# Mutating a nanobody against bacterial Mini-ribonuclease 3

The target was bacterial Mini-ribonuclease 3: MRETGHSSADPRLLSPLTLAFLGDAVYELCARQRIVDEGNRPVNEMHRRTVSLVNAGAQSGAFERISELLTDEELAVYKRGRNANASSVPKHADIADYRRATGVEALFGYLYIKGEIDRINQLFELANCAGEG

The starting nanobody, numbered sequentially rather than by an antibody scheme, was: EVQLVESGGGLVQPGGSLTLSCAASGFTFSTYLMAWYRQAPGKKRELVAGINIDGRTAYMDSVKGRFTISRDNAKNSVYLQMNSLRAEDTAVYYCAAYGYGDTSRTYWGQGTLVTVSS

All structures and binding effects described here were computed, and it would take experiments to confirm them.

## Trial 1: A58->L + Y100->A

A58->L + Y100->A was predicted to impair binding. In the starting nanobody, A58 in CDR2 rested against target L69, and Y100 in CDR3 lay against target T71 and R119. The variant could not be placed reliably on the target. Leucine may have crowded one site, or alanine may have left a gap at the other. The starting sequence remained the working design.

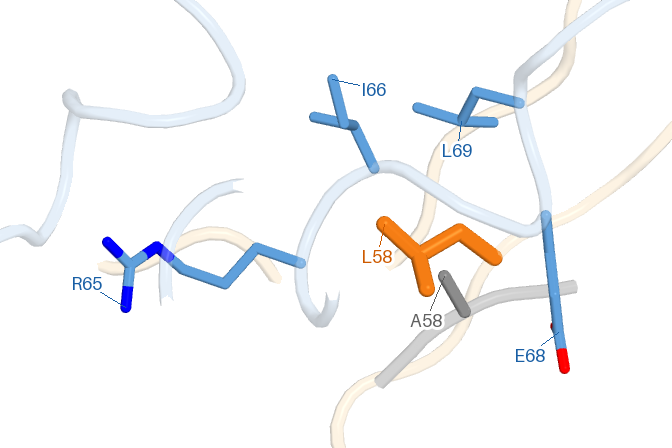
A58->L beside target R65, I66, E68 and L69, with the old side chain gray, the new one orange and target residues blue. The close-ups each come from a single predicted structure, whose polar contacts are dashed; the text counts only contacts that most of the models share.

## Trial 2: R56->Y + Y59->R

Predicted affinity decreased with R56->Y + Y59->R, both in CDR2, and the pair was dropped. R56 had leaned on target E68, hydrogen-bonded to the backbone of L70 and formed a salt bridge with D72, whereas binder Y59 had no steady partner. No dependable pose emerged, but tyrosine cannot form that salt bridge, and an arginine three positions along was probably poorly placed to take over.

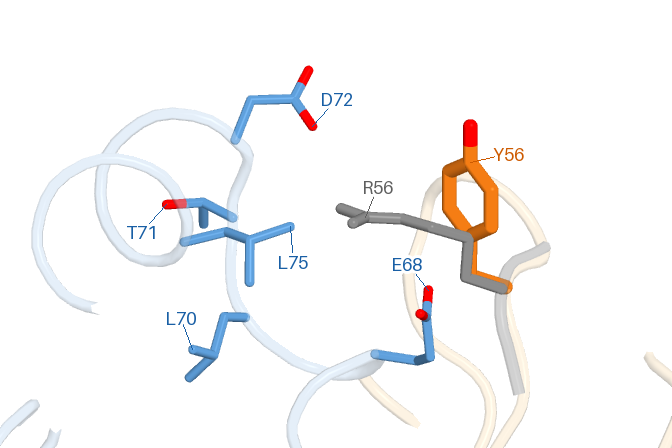
R56->Y laid onto the earlier pose, near target E68, L70 and D72.

## Trial 3: G50->A + G99->H

The G50->A + G99->H variant was predicted to bind more weakly and was set aside. G50 in CDR2 had only grazed target L69, while the backbone of G99 in CDR3 hydrogen-bonded to target Q122. Glycine allows close approaches and backbone angles that other residues resist, so adding a side chain at either site could have interfered. The variant's own contacts were uncertain.

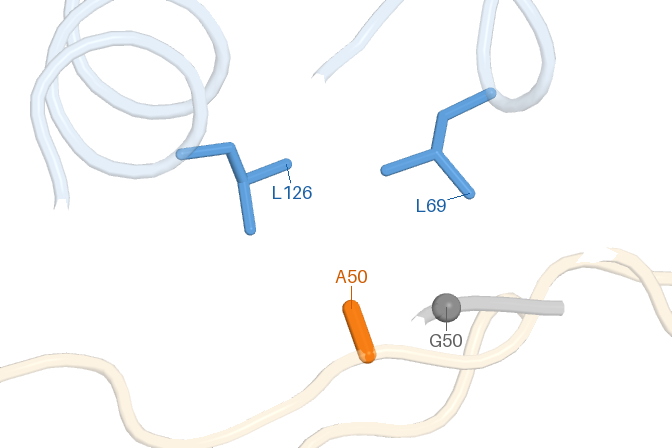
G50->A with target L69 and L126.

## Trial 4: Y98->V + G99->E

In CDR3, Y98->V + G99->E was predicted to diminish binding, so neither was kept. The Y98 ring had covered target Q122 and L126, next to the bond from binder G99 to Q122. With no trustworthy pose for the variant, the explanation is an inference: valine may have been too short to replace the ring, or glutamate may have strained the loop.

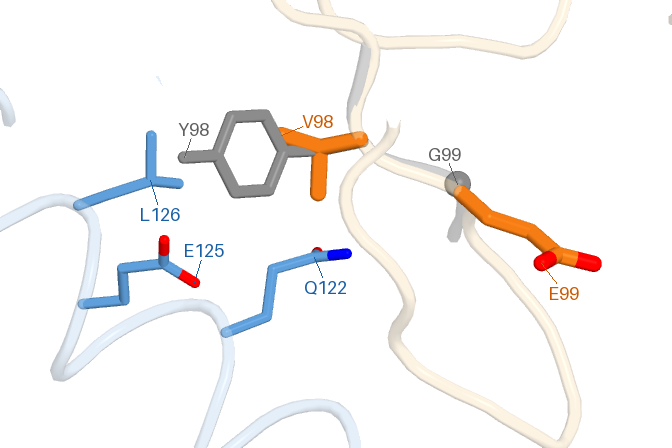
Y98->V + G99->E overlaid on the earlier pose, beside target Q122, E125 and L126.

## Trial 5: T57->N + A58->L

With T57->N + A58->L in CDR2, predicted affinity decreased, and the working design stayed as it was. T57 had brushed target E68 and A58 had sat against target L69, but their replacements could not be located with confidence. Both variants carrying leucine at 58 had now lost ground, which suggested limited room there, although neither tested that mutation alone.

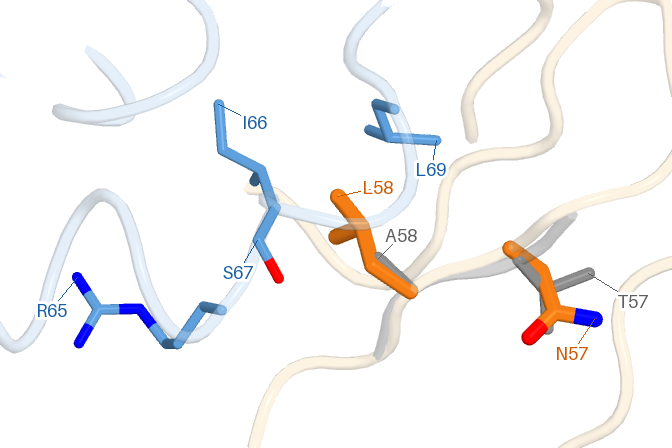
T57->N + A58->L on the earlier pose, with target R65, I66, S67 and L69.

## Trial 6: Y100->Q + S104->Q

Y100->Q + S104->Q, both in CDR3, was predicted to improve binding. S104 had made no steady contact. Q104 lay against target R119 and hydrogen-bonded to that residue's backbone, while its own backbone bonded to target Q122. Q100 touched target T71 and R119 more lightly than tyrosine had, and binder framework residue L47 gained a contact with target A130.

Glutamine reaches farther than serine, and its amide can both donate and accept hydrogen bonds. The new contacts at 104 thus offered a plausible explanation, though the two mutations' contributions could not be separated. Both entered the working design.

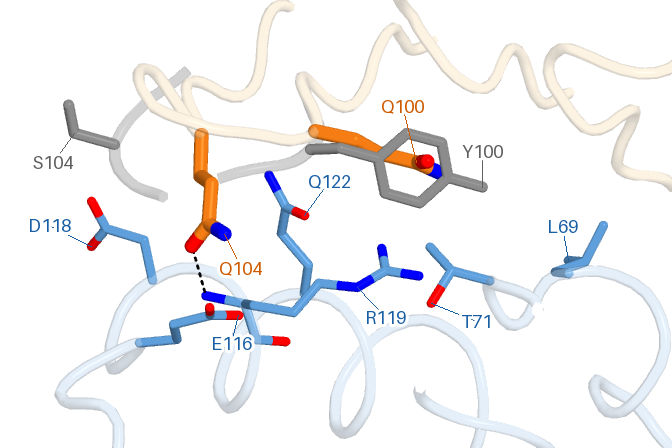
Y100->Q + S104->Q near target T71, E116, R119 and Q122, with the old binder laid onto the new pose.

## Trial 7: L33->V + R105->P

Against the updated working design, L33->V + R105->P was predicted to bind far more weakly, and it was discarded. L33 in CDR1 had made hydrophobic contact with target L69 and L126, and R105 in CDR3 had skimmed target Q122. The variant had no clear binding mode. Valine may have fallen short of the target leucines, or proline may have bent CDR3 out of position.

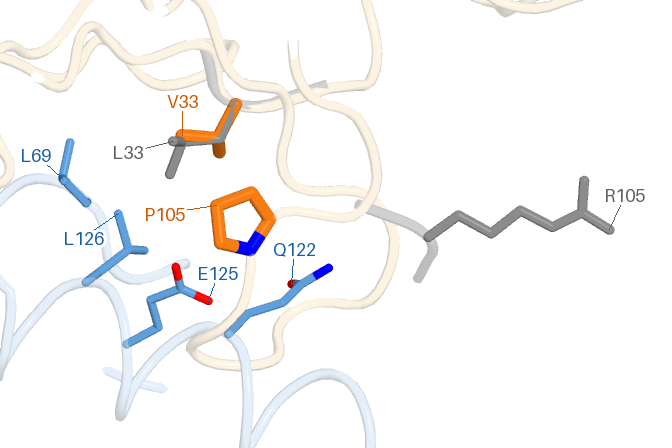
L33->V + R105->P superimposed on the earlier pose, near target L69, Q122 and L126.

## Trial 8: Y98->T + Q104->W

Predicted affinity decreased sharply with Y98->T + Q104->W, and neither was retained. Y98 had lain across target Q122 and L126, and Q104 had hydrogen-bonded to target R119 and Q122. The new geometry was unresolved, but threonine offers much less surface than tyrosine, and tryptophan puts a bulky ring in place of a flexible amide. Either change could have loosened CDR3.

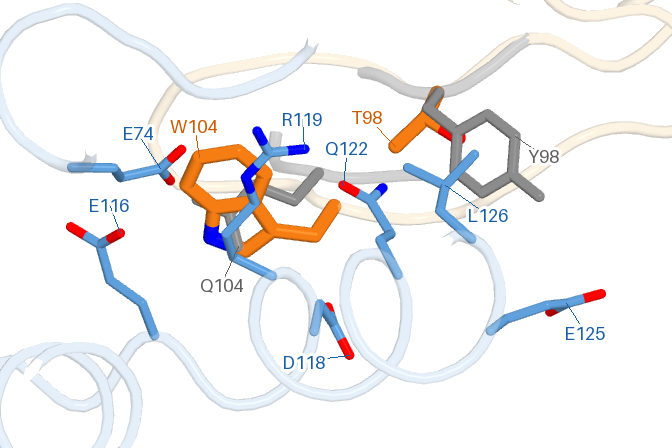
Y98->T + Q104->W placed on the earlier pose, with target E116, R119, Q122 and L126.

## Trial 9: G99->P + T106->N

G99->P + T106->N was predicted to impair binding severely and was rejected. Both CDR3 positions had hydrogen-bonded to target Q122, G99 through its backbone. Proline restricts the backbone and has no amide hydrogen, while asparagine places its polar groups differently from threonine. The bonds around target Q122 may therefore have been disrupted, though the modelled complex was too uncertain to show it.

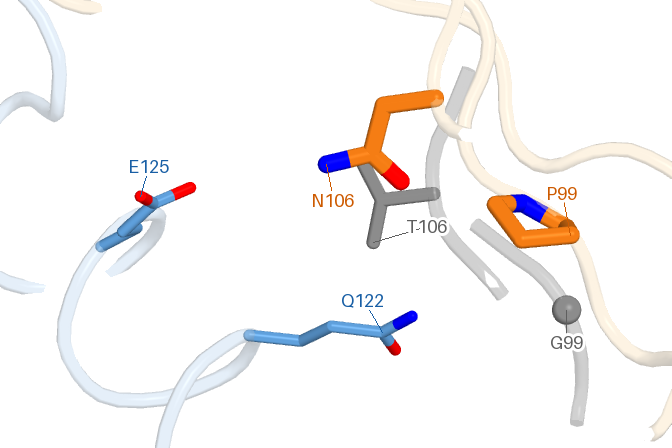
G99->P + T106->N beside target Q122 and E125.

## Trial 10: L33->I + N52->V

The nanobody carrying L33->I + N52->V was predicted to bind much more weakly, so it went no further. N52 in CDR2 had nestled against target L69 and hydrogen-bonded to the backbones of E68, L69 and L70, bonds that a valine side chain cannot make. Isoleucine at binder position 33 branches closer to the backbone and may have fitted target L69 and L126 less well. No reliable pose was available to distinguish these explanations.

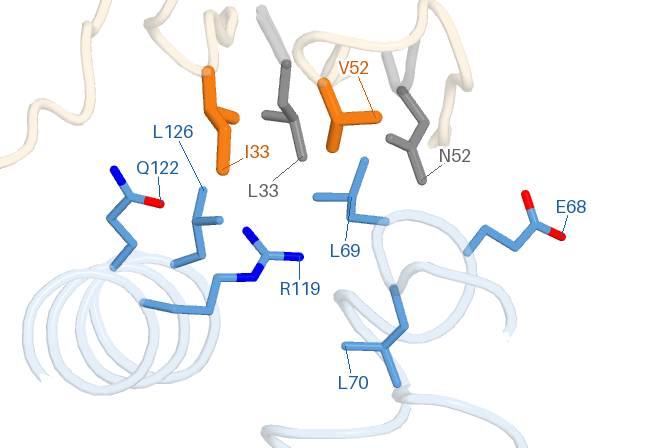
L33->I + N52->V with target E68, L69, L70 and L126.

## Trial 11: L33->G + T57->H

L33->G + T57->H was predicted to diminish binding greatly and was not adopted. Glycine removed the side chain that had spanned target L69 and L126, while histidine replaced a threonine only lightly touching target E68. Lost hydrophobic contact would fit the earlier results at 33, but the variant's placement was doubtful and histidine may have contributed.

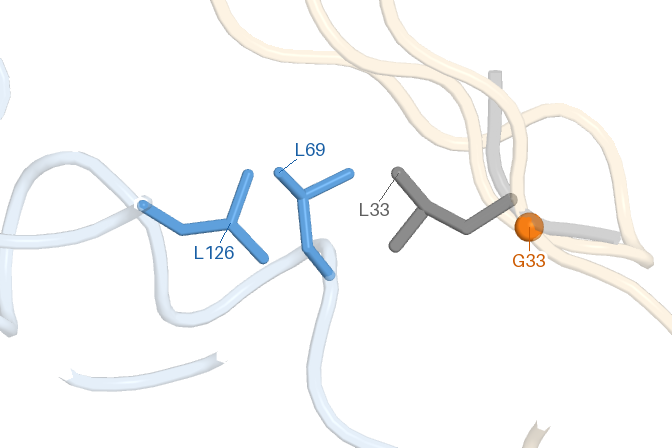
L33->G opposite target L69 and L126.

## Trial 12: R56->Q + T57->S

A large decrease in predicted affinity followed R56->Q + T57->S, leaving the working design unchanged. R56 had engaged target E68, L70 and D72, while T57 had little contact beyond grazing E68. The new contacts could not be established. Glutamine can hydrogen-bond but is shorter than arginine and neutral, so it may have suited this acidic stretch of the target less well.

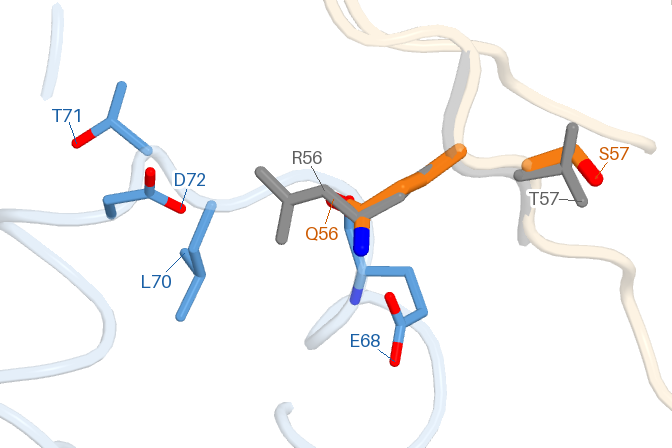
R56->Q + T57->S laid over the earlier pose, near target E68, L70 and D72.

## Trial 13: Q100->Y + R105->S

Q100->Y + R105->S was predicted to impair binding. The restored tyrosine settled against target T71 and R119 more fully than glutamine had, and S105, like R105, just reached target Q122. However, binder Q104 lost both its packing against target R119 and its hydrogen bond to that residue's backbone.

The tyrosine may have competed with Q104 for room, or serine may have shifted the loop. Fuller contact at a mutated position can come with losses at an unchanged one. The working design kept Q100 and R105.

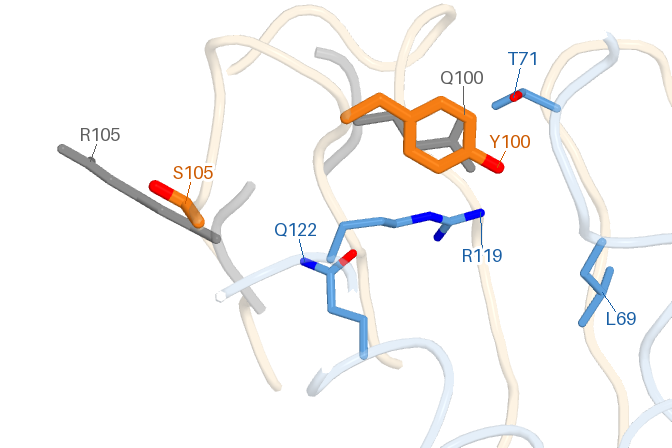
Q100->Y + R105->S beside target T71, R119 and Q122.

## Trial 14: I53->P + D102->S

Predicted affinity decreased steeply with I53->P + D102->S, and both were dropped. Neither I53 in CDR2 nor D102 in CDR3 had touched the target consistently, and the variant lacked a credible pose, so contacts did not explain the result. A change in loop shape was one possibility.

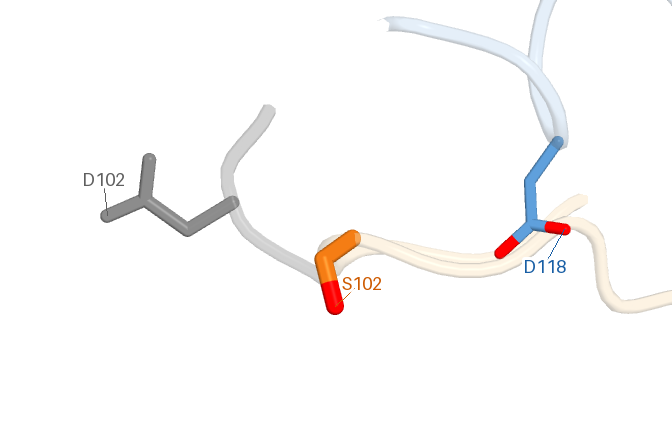
D102->S overlaid on the earlier pose, with target D118.

## Trial 15: R56->Y + G99->I

The R56->Y + G99->I variant was predicted to bind far more weakly and was not pursued. Tyrosine removed the charge that had paired with target D72, and isoleucine added a branched side chain where the binder backbone had bonded to target Q122. Its orientation on the target was unclear, but the result agreed with earlier losses involving each position.

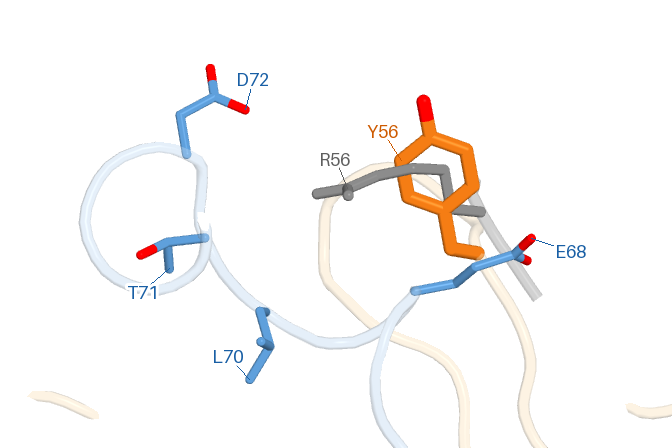
R56->Y near target E68, L70, T71 and D72.

## Trial 16: I51->F + R105->S

I51->F + R105->S was predicted to diminish binding markedly, and the working design stood. I51 in CDR2 had only marginal contact with target L69, as had R105 with target Q122. Those contacts explained little, and the new ones were uncertain. Phenylalanine might have disturbed the packing beneath CDR2, but R105->S had also been part of a loss in trial 13.

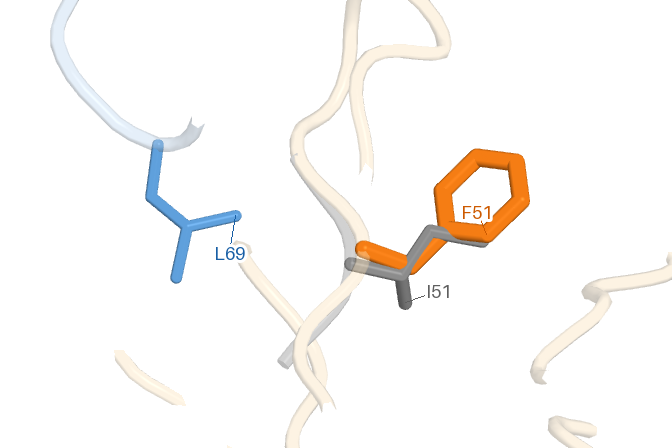
I51->F next to target L69.

## Trial 17: I51->T + R56->F

With I51->T + R56->F, predicted affinity decreased greatly, so neither was carried forward. Phenylalanine could supply neither arginine's hydrogen bond to target L70 nor its salt bridge to target D72. Threonine made position 51, which had grazed target L69, smaller and more polar. Without a well-defined complex, the loss could not be assigned to either.

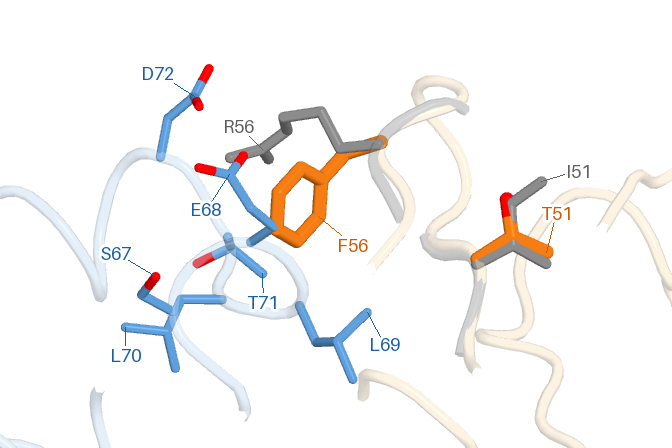
I51->T + R56->F on the earlier pose, beside target E68, L69, L70 and D72.

## Trial 18: N52->Q + T57->N

N52->Q + T57->N was predicted to boost binding greatly, and both joined the working design. Q52 still rested against target L69 and bonded to its backbone, but gave up asparagine's bonds to target E68 and L70. N57 lightly touched target L69 as well as E68. The clearer gains came elsewhere: binder R56 hydrogen-bonded to the backbone of target E68, binder Y98 to target E125, and binder Q100 to target R119.

The longer amide at 52 may have let the nanobody settle differently while preserving a polar contact that valine could not offer. Still, neither mutation was tested alone. T57->N had also appeared in trial 5, a reminder that a losing pair does not rule out both its members.

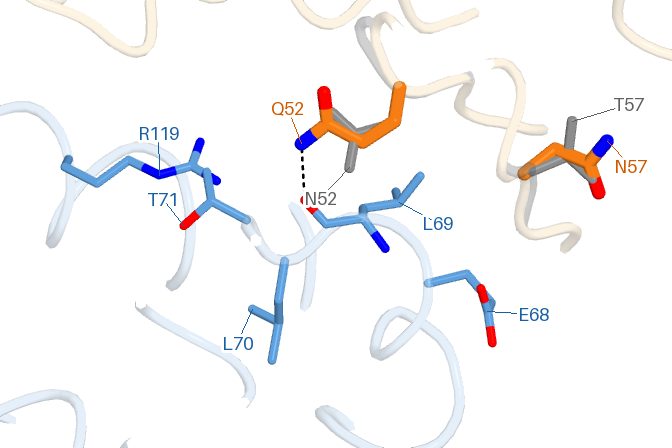
N52->Q + T57->N with target E68, L69, L70 and R119.

## The resulting design

The best design combined N52->Q + T57->N + Y100->Q + S104->Q and was predicted to bind far more tightly than the starting nanobody, with a confidently modelled interface.

Its sequence was: EVQLVESGGGLVQPGGSLTLSCAASGFTFSTYLMAWYRQAPGKKRELVAGIQIDGRNAYMDSVKGRFTISRDNAKNSVYLQMNSLRAEDTAVYYCAAYGQGDTQRTYWGQGTLVTVSS

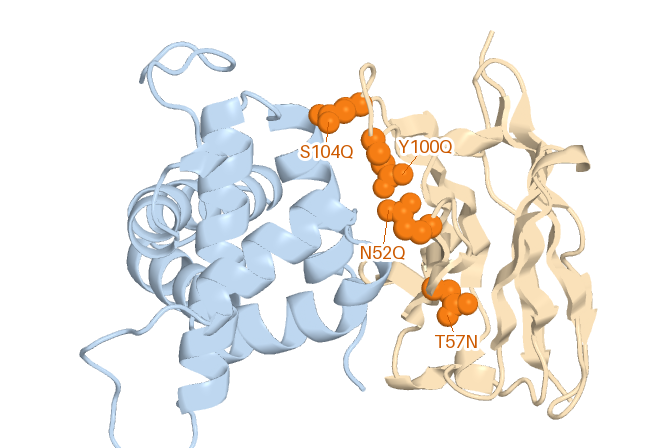
The whole complex, with the target pale blue, the binder pale orange and side chains that differ from the start as orange spheres.

## What this target wants from a binder

The predictions favored hydrophobic contact with target L69 and L126, surrounded by hydrogen bonds. Binder L33 and a small A58 met L69, while binder L47 and the Y98 ring met L126. Along the target backbone from E68 to L70, the favored binder residues were an amide at 52, best as glutamine paired with N57, and arginine at 56. That arginine no longer showed its salt bridge to target D72 in the best design, so its reach and hydrogen bonding may matter as much as its charge.

In CDR3, the predictions favored glycine at 99 and glutamines at 100 and 104. Both glutamines engaged target R119, and Q104 also bonded to target E116. Target Q122 formed hydrogen bonds with binder T106 and the backbones of G99 and Q104.

The framework took part too, although no trial varied it. Binder Y37 and L47 contacted target C129, and binder K44 and R45 formed salt bridges with target E38 and E125, respectively, with K44 still near the like charge of target R49.

Because all mutations came in pairs, the cautions are provisional. The predictions argued against shortening or reshaping binder L33, replacing R56 with a neutral residue, enlarging A58 or G99, shrinking Y98, or introducing proline into CDR2 or CDR3. Around target R119, they favored flexible amides over bulky aromatic rings.